A phenylalanine on a surface loop is the landmark of this site on the YopX protein domain-containing protein from Fusobacterium. Beside it lie a glycine, a leucine and a valine, and the site continues across further loop residues to helices bearing tryptophans and more phenylalanines. The binder is a helical miniprotein of 89 residues.

Target sequence: MKWIFRKDKFIEHTGSQHFEKALWVDEADGKEVIFKDENFGLVKGVGVTIVGVFHEYAVLREWCEVVQ

Starting binder sequence: SGEEEELEELLRSPEKLAIALAAAAIELVKNSELSVEEKEEIGKERIIEIVEELLREYADSEETRRVIETALVLAINLVRFIVRNILSQ

This is the structural model for those sequences.
Amino acid sequence: MKWIFRKDKFIEHTGSQHFEKALWVDEADGKEVIFKDENFGLVKGVGVTIVGVFHEYAVLREWCEVVQ
Amino acid sequence: SGEEEELEELLRSPEKLAIALAAAAIELVKNSELSVEEKEEIGKERIIEIVEELLREYADSEETRRVIETALVLAINLVRFIVRNILSQ
């Protein structure tokens, strides 16, 4: 079981925006996500996707799809 | 009060709340002699601290909780961008 970040789900969940994070969204799209809930305090369902060697982005489970 | 009205507006917009959270985090680290990694971690910790306070005091509906949790994630990513691409130059 793998979790994959999907730009489509992110846009659907957050709606359209002026938010300056469009670049990270494009880079993260299609990337595997690892969930480690203890890293974000009381907020659960936060995962990390790794893009390249040094880029990590936080994402919510609702923005991800499961792939077998 | 005016501050309460401003907060209520932020709690309806994850994007606006994320910008405010990121701004608070960046104010904390922008003039420091810290490494990129230290600035990012301190900024993340500050955002988490504020978000936990917001969840305890203002998460009176699932909709508001969703806004706050979304803003946490967006702010962390925004802080990483600012520290790595703007402050590190």

Every structure and every effect on binding described here is predicted by computation, not measured.

In the starting model, binder helix 3 lies against the target's landmark F40 and nearby L42. Helix 4 runs across the site, with binder V73 among target V46, A58, V59, L60 and W63, while helix 2 reaches target F19. Each candidate is made from, and compared with, the working design, meaning the best so far. Substitutions always refer to the binder.

The first candidate, V51W+E52I, shows greatly reduced predicted binding. In helix 3, V51 only grazes target V43, while E52 rests against target L42 and hydrogen bonds to its backbone. Isoleucine cannot make that side-chain bond, and tryptophan may be too bulky for position 51. The model finds no reliable placement for the variant, so both explanations are inferences. The starting sequence remains the working design.

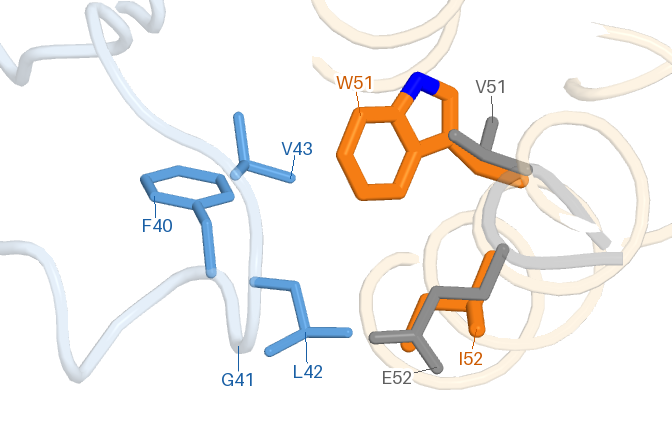
V51W+E52I near target F40, G41, L42 and V43, with old side chains in gray, new ones in orange and target residues in blue. Each close-up shows one of several predicted models, with close polar atoms joined by dashes; some don't hold up in repeat predictions, and the text doesn't count them.

With R80Y+R84K, predicted binding is essentially unchanged. These helix 4 arginines donate hydrogen bonds to the target backbone, R80 at E56 and R84 at F54. The tyrosine only brushes target E56, and the lysine only brushes F54 and H55. Both bonds disappear at little apparent cost, which suggests that they contribute modestly, perhaps because water can satisfy the same groups. The pair is not kept.

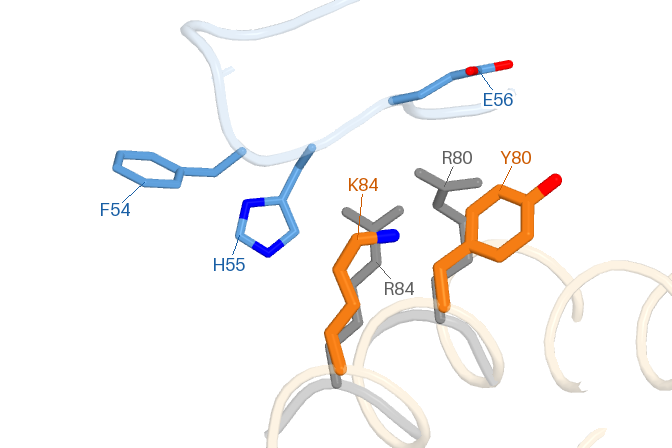
R80Y+R84K beside target F54, H55 and E56.

K44S+T70Y is predicted to destabilize the complex severely. Binder K44, in helix 3, lies against target F40 and hydrogen bonds to the backbone of N39, a reach that serine lacks. Binder T70, in helix 4, sits against target W63, where a tyrosine ring may not fit. Either could explain why the variant has no dependable modelled position, and neither is retained.

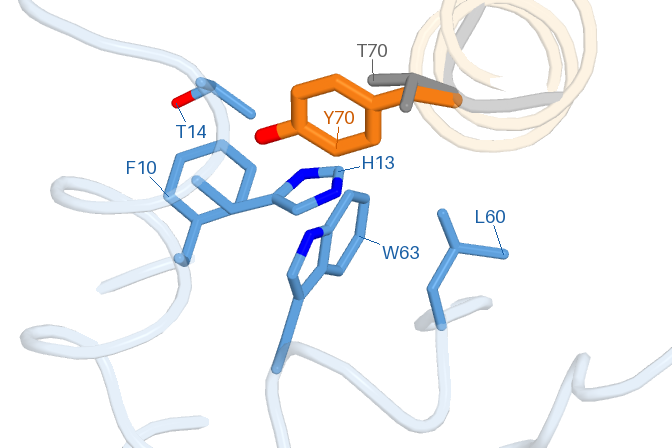
T70Y, laid onto the earlier design's pose, with target F10, H13, T14, L60 and W63.

E52D makes the binder more likely to bind, by the model. Aspartate keeps the charge of glutamate but is one methylene shorter. It preserves the contact and backbone hydrogen bond with target L42 and also meets G41. Elsewhere, binder L55 now touches target L42, binder L72 reaches target F40, and binder R80 reaches target Y57. The shorter side chain plausibly lets helix 3 settle closer to the loop. E52D enters the working design.

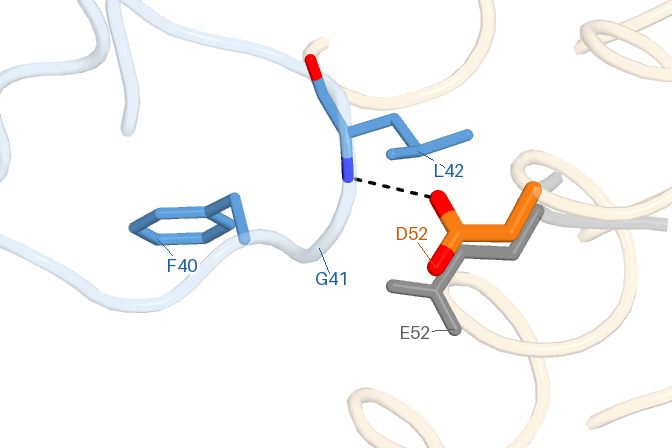
E52D against target F40, G41 and L42.

For L55E+L78F, predicted binding is sharply reduced. Binder L55 covers target L42 from helix 3, and glutamate would put a charge against that nonpolar side chain. Binder L78, in helix 4, just reaches target F19, and a larger ring could crowd this spot. The variant cannot be placed with confidence, leaving the cause unresolved. Both leucines stay.

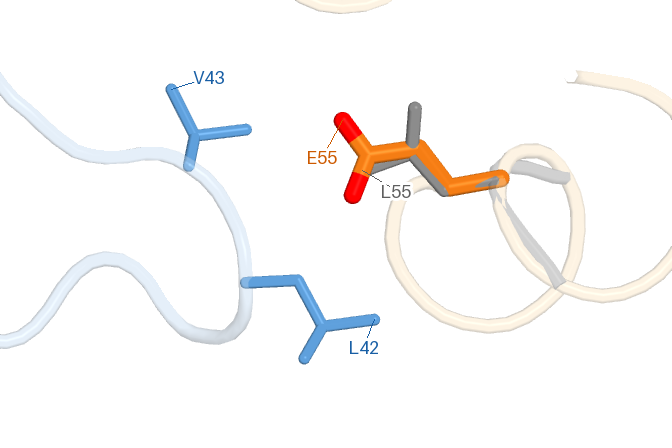
L55E, laid onto the earlier design's pose, beside target L42 and V43.

The candidate I48E+R80L is far less likely to bind, by the model. Binder I48 presents a hydrocarbon surface to target F40, while binder R80 lies along target E56 and Y57. No trustworthy arrangement emerges for the variant. Since an earlier candidate tolerated the loss of R80, the charge placed against F40 is the more suspect change, although leucine at 80 is not tested alone. The working design stands.

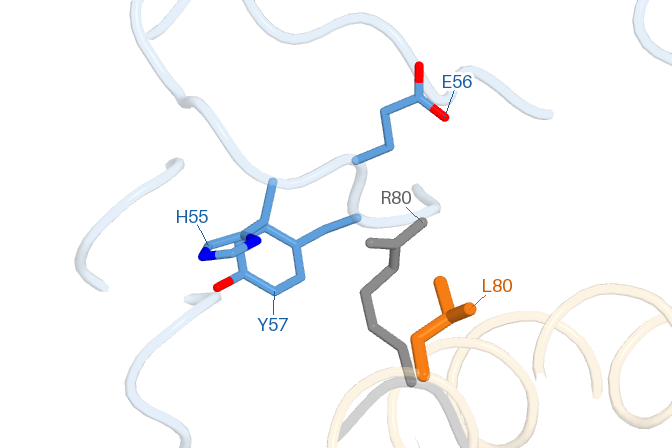
R80L, laid onto the earlier design's pose, near target H55, E56 and Y57.

I48L+L78V greatly reduces predicted binding. L48 still meets target F40, V78 makes firmer contact with target F19 than leucine did, and binder R84 gains a hydrogen bond to the backbone of target F54. However, binder D52 loses target G41 and binder L72 loses target F40, both contacts that arrived with E52D. A change in side-chain branching may shift how the helices sit, so that even conservative exchanges can be costly. Neither is carried forward.

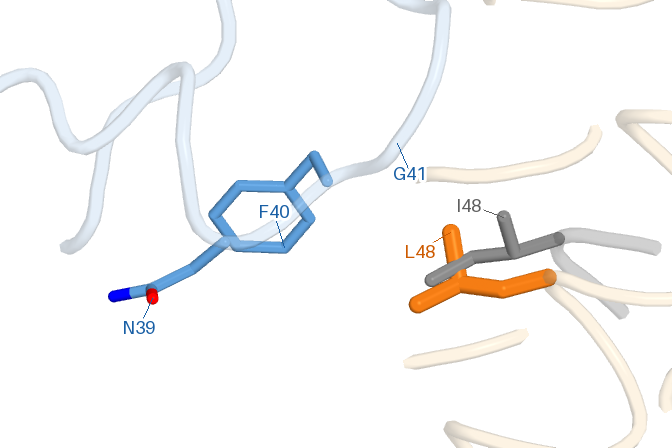
I48L beside target N39, F40 and G41.

L72M+R80Q is predicted to stabilize the complex. In helix 4, M72 touches the same target residues as leucine, F40 and V43, and its flexible, unbranched chain may fit them more closely. Where R80 lay along target E56 and Y57, Q80 hydrogen bonds to the E56 backbone. Binder A18 also gains contact with target F19, and binder R84 with target H55. The benefit cannot be assigned to either substitution alone, and both join the working design.

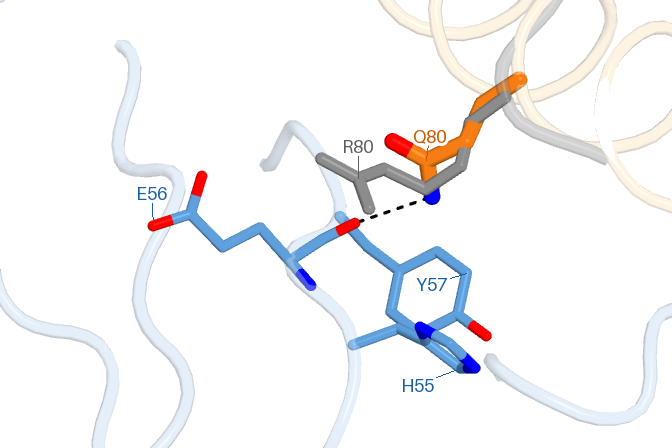
R80Q with target H55, E56 and Y57.

Predicted binding falls steeply with E15D+V73I. In helix 2, E15 contacts target H18 and F19 and hydrogen bonds to the H18 backbone. D15 keeps these interactions and adds hydrogen bonds to target S16 and the Q17 backbone. I73 keeps most of the valine's neighbors but exchanges target V59 for F40. Its extra carbon may overfill a snug pocket, though the contacts alone do not explain the loss, and the aspartate could share in it. The pair is set aside.

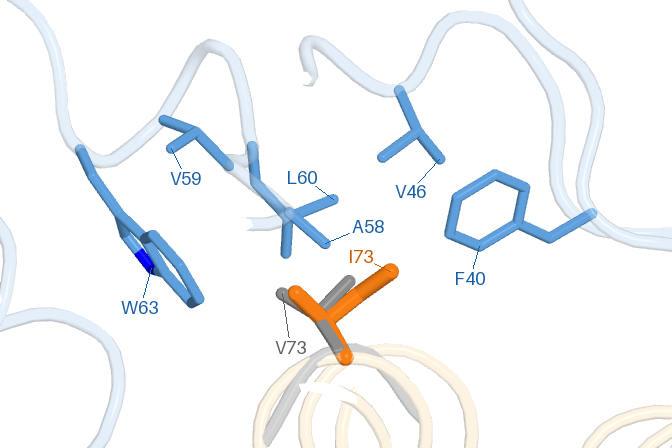
V73I among target F40, V46, A58, V59, L60 and W63.

V67T leaves predicted binding about the same. It replaces a methyl group with a hydroxyl in helix 4 while keeping nearly the same shape. Neither residue has a lasting contact with the target, which fits the neutral result. The working design keeps valine.

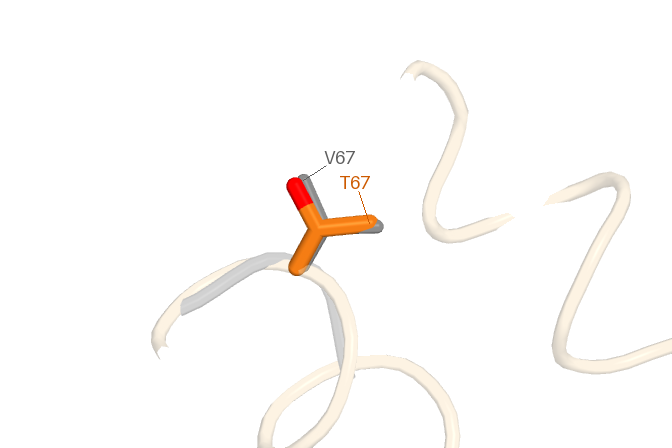
V67T, with no target residue close enough to be drawn.

By the model, E69V+N77V is much less likely to bind. Binder E69 leans on target V43. Binder N77 fits against target Y57 and A58 and hydrogen bonds to the A58 backbone. Valine cannot replace that bond, so a backbone group may be left covered without a partner, and two added β-branched residues may also weaken helix 4. The model yields no credible pose with which to check either idea, and both substitutions are dropped.

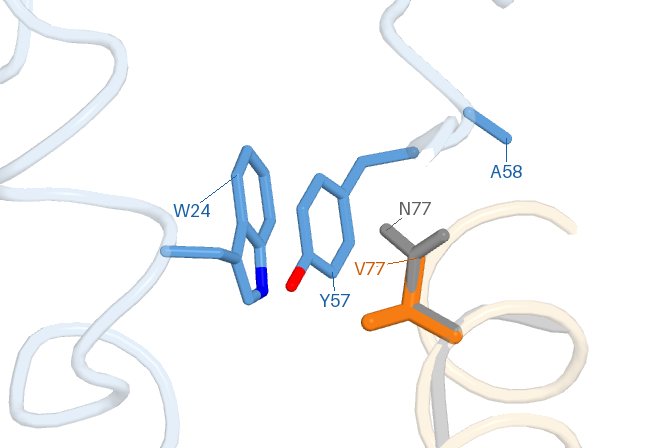
N77V, laid onto the earlier design's pose, near target W24, Y57 and A58.

With P14K+V51A, predicted binding is improved. The proline in helix 2 only skims target T14, whereas the lysine hydrogen bonds to the backbone of target H13. A51 gives up the valine's faint contact with target V43. Binder E15 trades its bond to the target H18 backbone for one to S16, and binder T70 loses target T14 but gains L60. Lysine suits the carbonyl oxygens often left free near a helix end, and alanine favors helix formation, so either may help. Both pass into the working design.

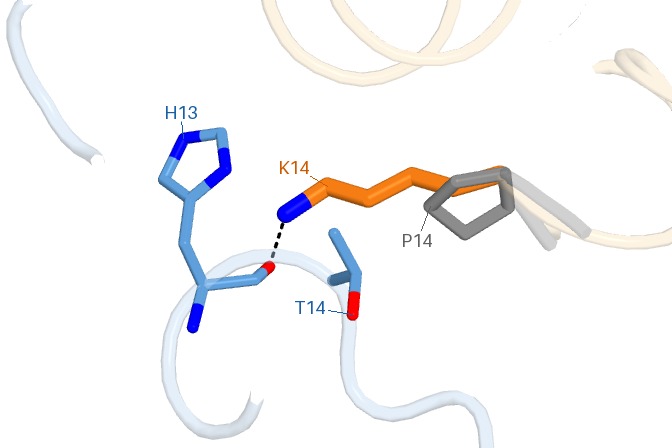
P14K beside target H13 and T14.

V73A strongly destabilizes the predicted complex. Binder V73 fills the hydrophobic pocket formed by target V46, A58, L60 and W63. Alanine retains only L60 and W63, and a new contact between binder I76 and target A58 does not compensate. Because this substitution is made alone, it gives direct evidence that position 73 matters, probably because removing two methyl groups leaves a cavity. Valine stays.

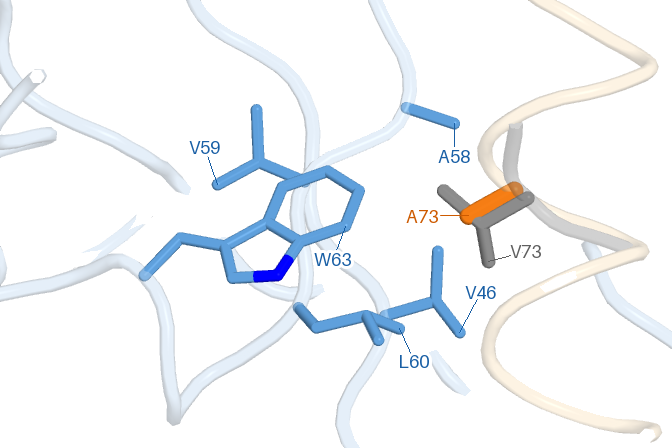
V73A among target V46, A58, V59, L60 and W63.

N85Y+I86V has no appreciable effect on predicted binding. Both positions lie near the end of helix 4 and make no persistent target contact in the working design. The tyrosine just reaches target H55, and the valine remains clear of the target. A ring at the fringe of the site seems to add little, and the pair is not adopted.

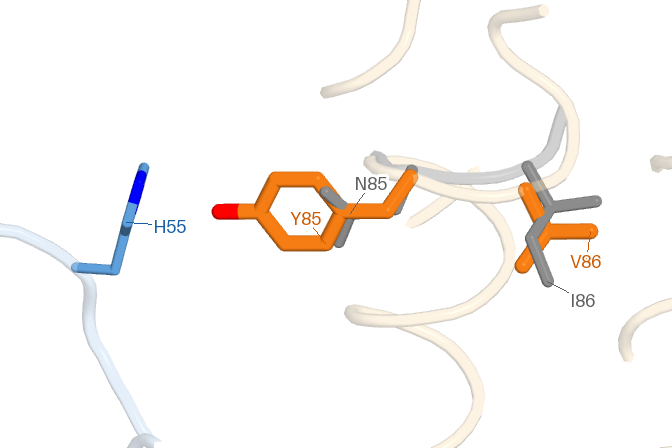
N85Y+I86V near target H55.

D60N+T64E reduces predicted binding. Binder position 60 lies in the loop before helix 4, and position 64 lies early in that helix. Neither holds a contact with the target before or after substitution, so the contacts do not explain the result. An effect on the binder's own structure is possible. The working design keeps D60 and T64.

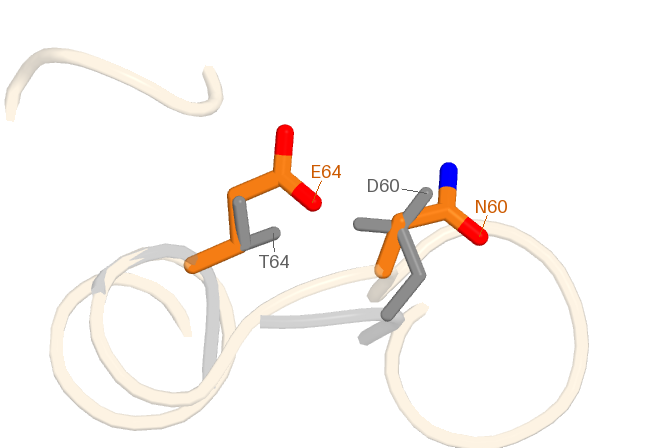
D60N+T64E, with no target residue within drawing range.

K44A+R66A is predicted to destabilize the complex greatly. In the working design, binder K44 lies against target F40, and binder R66 forms a salt bridge with target E62. Neither alanine maintains a contact with the target. The candidate thus removes cover from the aromatic ring and a charge pair at once, and their separate costs are unknown. Both long side chains are retained.

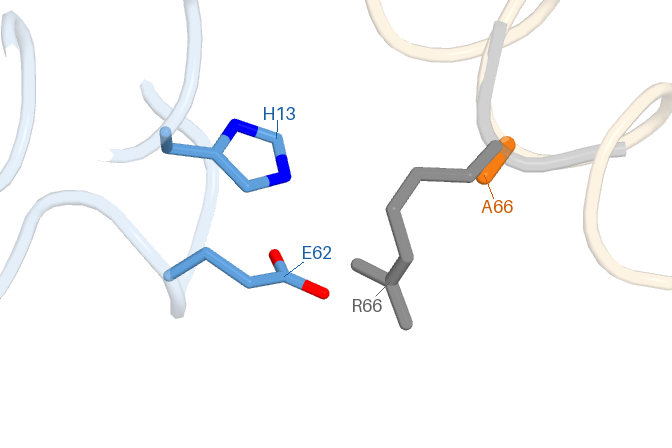
R66A near target H13 and E62.

V73A+F81D is far less likely to bind, according to the model. Here A73 touches target A58 and L60 but loses V46 and W63. Binder F81, in helix 4, has no regular target contact, whereas D81 meets target W24 and hydrogen bonds to the L23 backbone. V73A alone already causes a large loss, so the most that can be said of the aspartate is that it does not rescue the pair. Neither is kept.

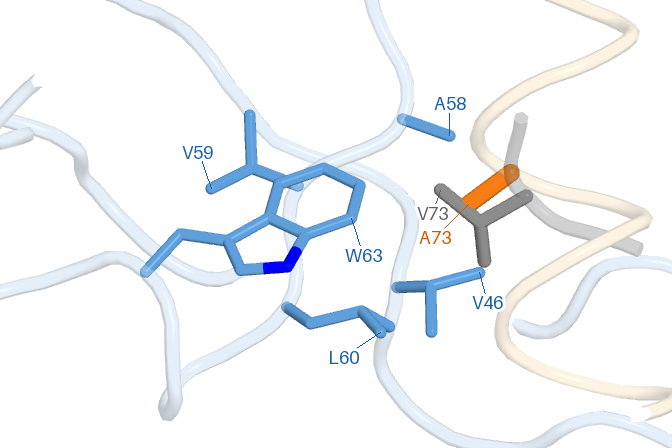
V73A with target V46, A58, V59, L60 and W63.

R46V lowers predicted binding. This helix 3 position has no sustained contact with the target as either arginine or valine, so the interface offers no explanation. Valine is less favorable in a helix and may disturb the scaffold that presents binder K44 and I48. Arginine remains.

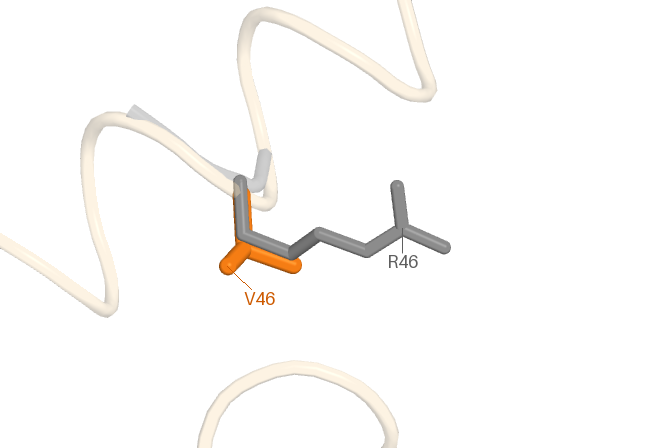
R46V, with no target residue near enough to show.

K14Y makes binding less likely in the model. The tyrosine gives up the lysine's hydrogen bond to the target H13 backbone, instead resting on target T14 and bonding to the backbone of T14 and G15. Binder V73 gains target V59, but binder E15 stops resting against target H18, and binder T70 loses target H13 and L60. The ring may secure its own contacts by displacing its neighbors. Lysine is kept.

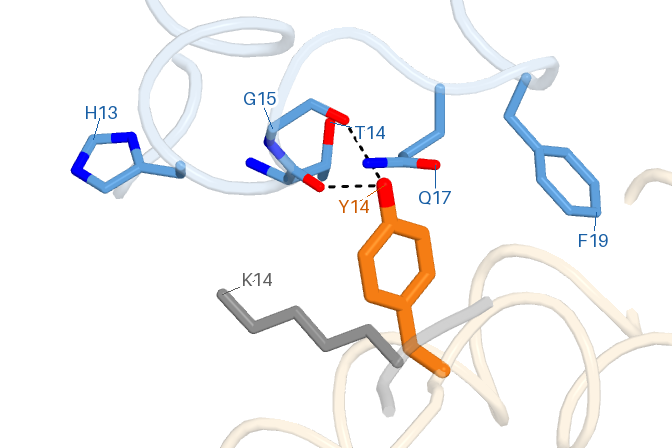
K14Y beside target H13, T14, G15, Q17 and F19.

The best design overall carries P14K+V51A+E52D+L72M+R80Q. Its predicted binding is greatly improved over the start, and its interface is modelled with confidence.

Final binder sequence: SGEEEELEELLRSKEKLAIALAAAAIELVKNSELSVEEKEEIGKERIIEIADELLREYADSEETRRVIETAMVLAINLVQFIVRNILSQ

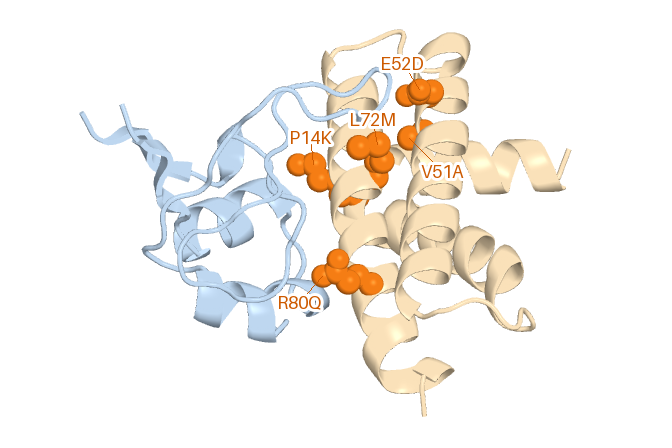
The whole final complex, with the target in pale blue, the binder in pale orange and the side chains that differ from the start as orange spheres.

For this target, the predictions favor a closely fitted nonpolar center bordered by hydrogen bonds, many of them to the target backbone. The clearest preferences come from single substitutions: valine over alanine at binder position 73, in the pocket of target V46, A58, L60 and W63; aspartate over glutamate at 52, against the target backbone at L42; and lysine over tyrosine at 14, beside target H13.

Paired substitutions and the final model support the rest less directly. Target F40 is best served by hydrocarbon surface from binder K44, I48, M72 and I76, and target L42 by binder L55. Binder L74 and L78 supply nonpolar cover for target F19. The small amides of binder N77 and Q80 suit the target backbone at A58 and E56, while binder R66 provides a positive partner for target E62.

The predictions discourage shrinking the side chain at 73 and, less certainly, enlarging it, placing charges at 48 or 55, putting bulky rings at 51, 70 or 78, or removing the amide at 77. Positions away from the target also need care, as R46V shows. Added contacts alone are a poor guide: the favored designs make new ones while preserving the fit of the hydrophobic center.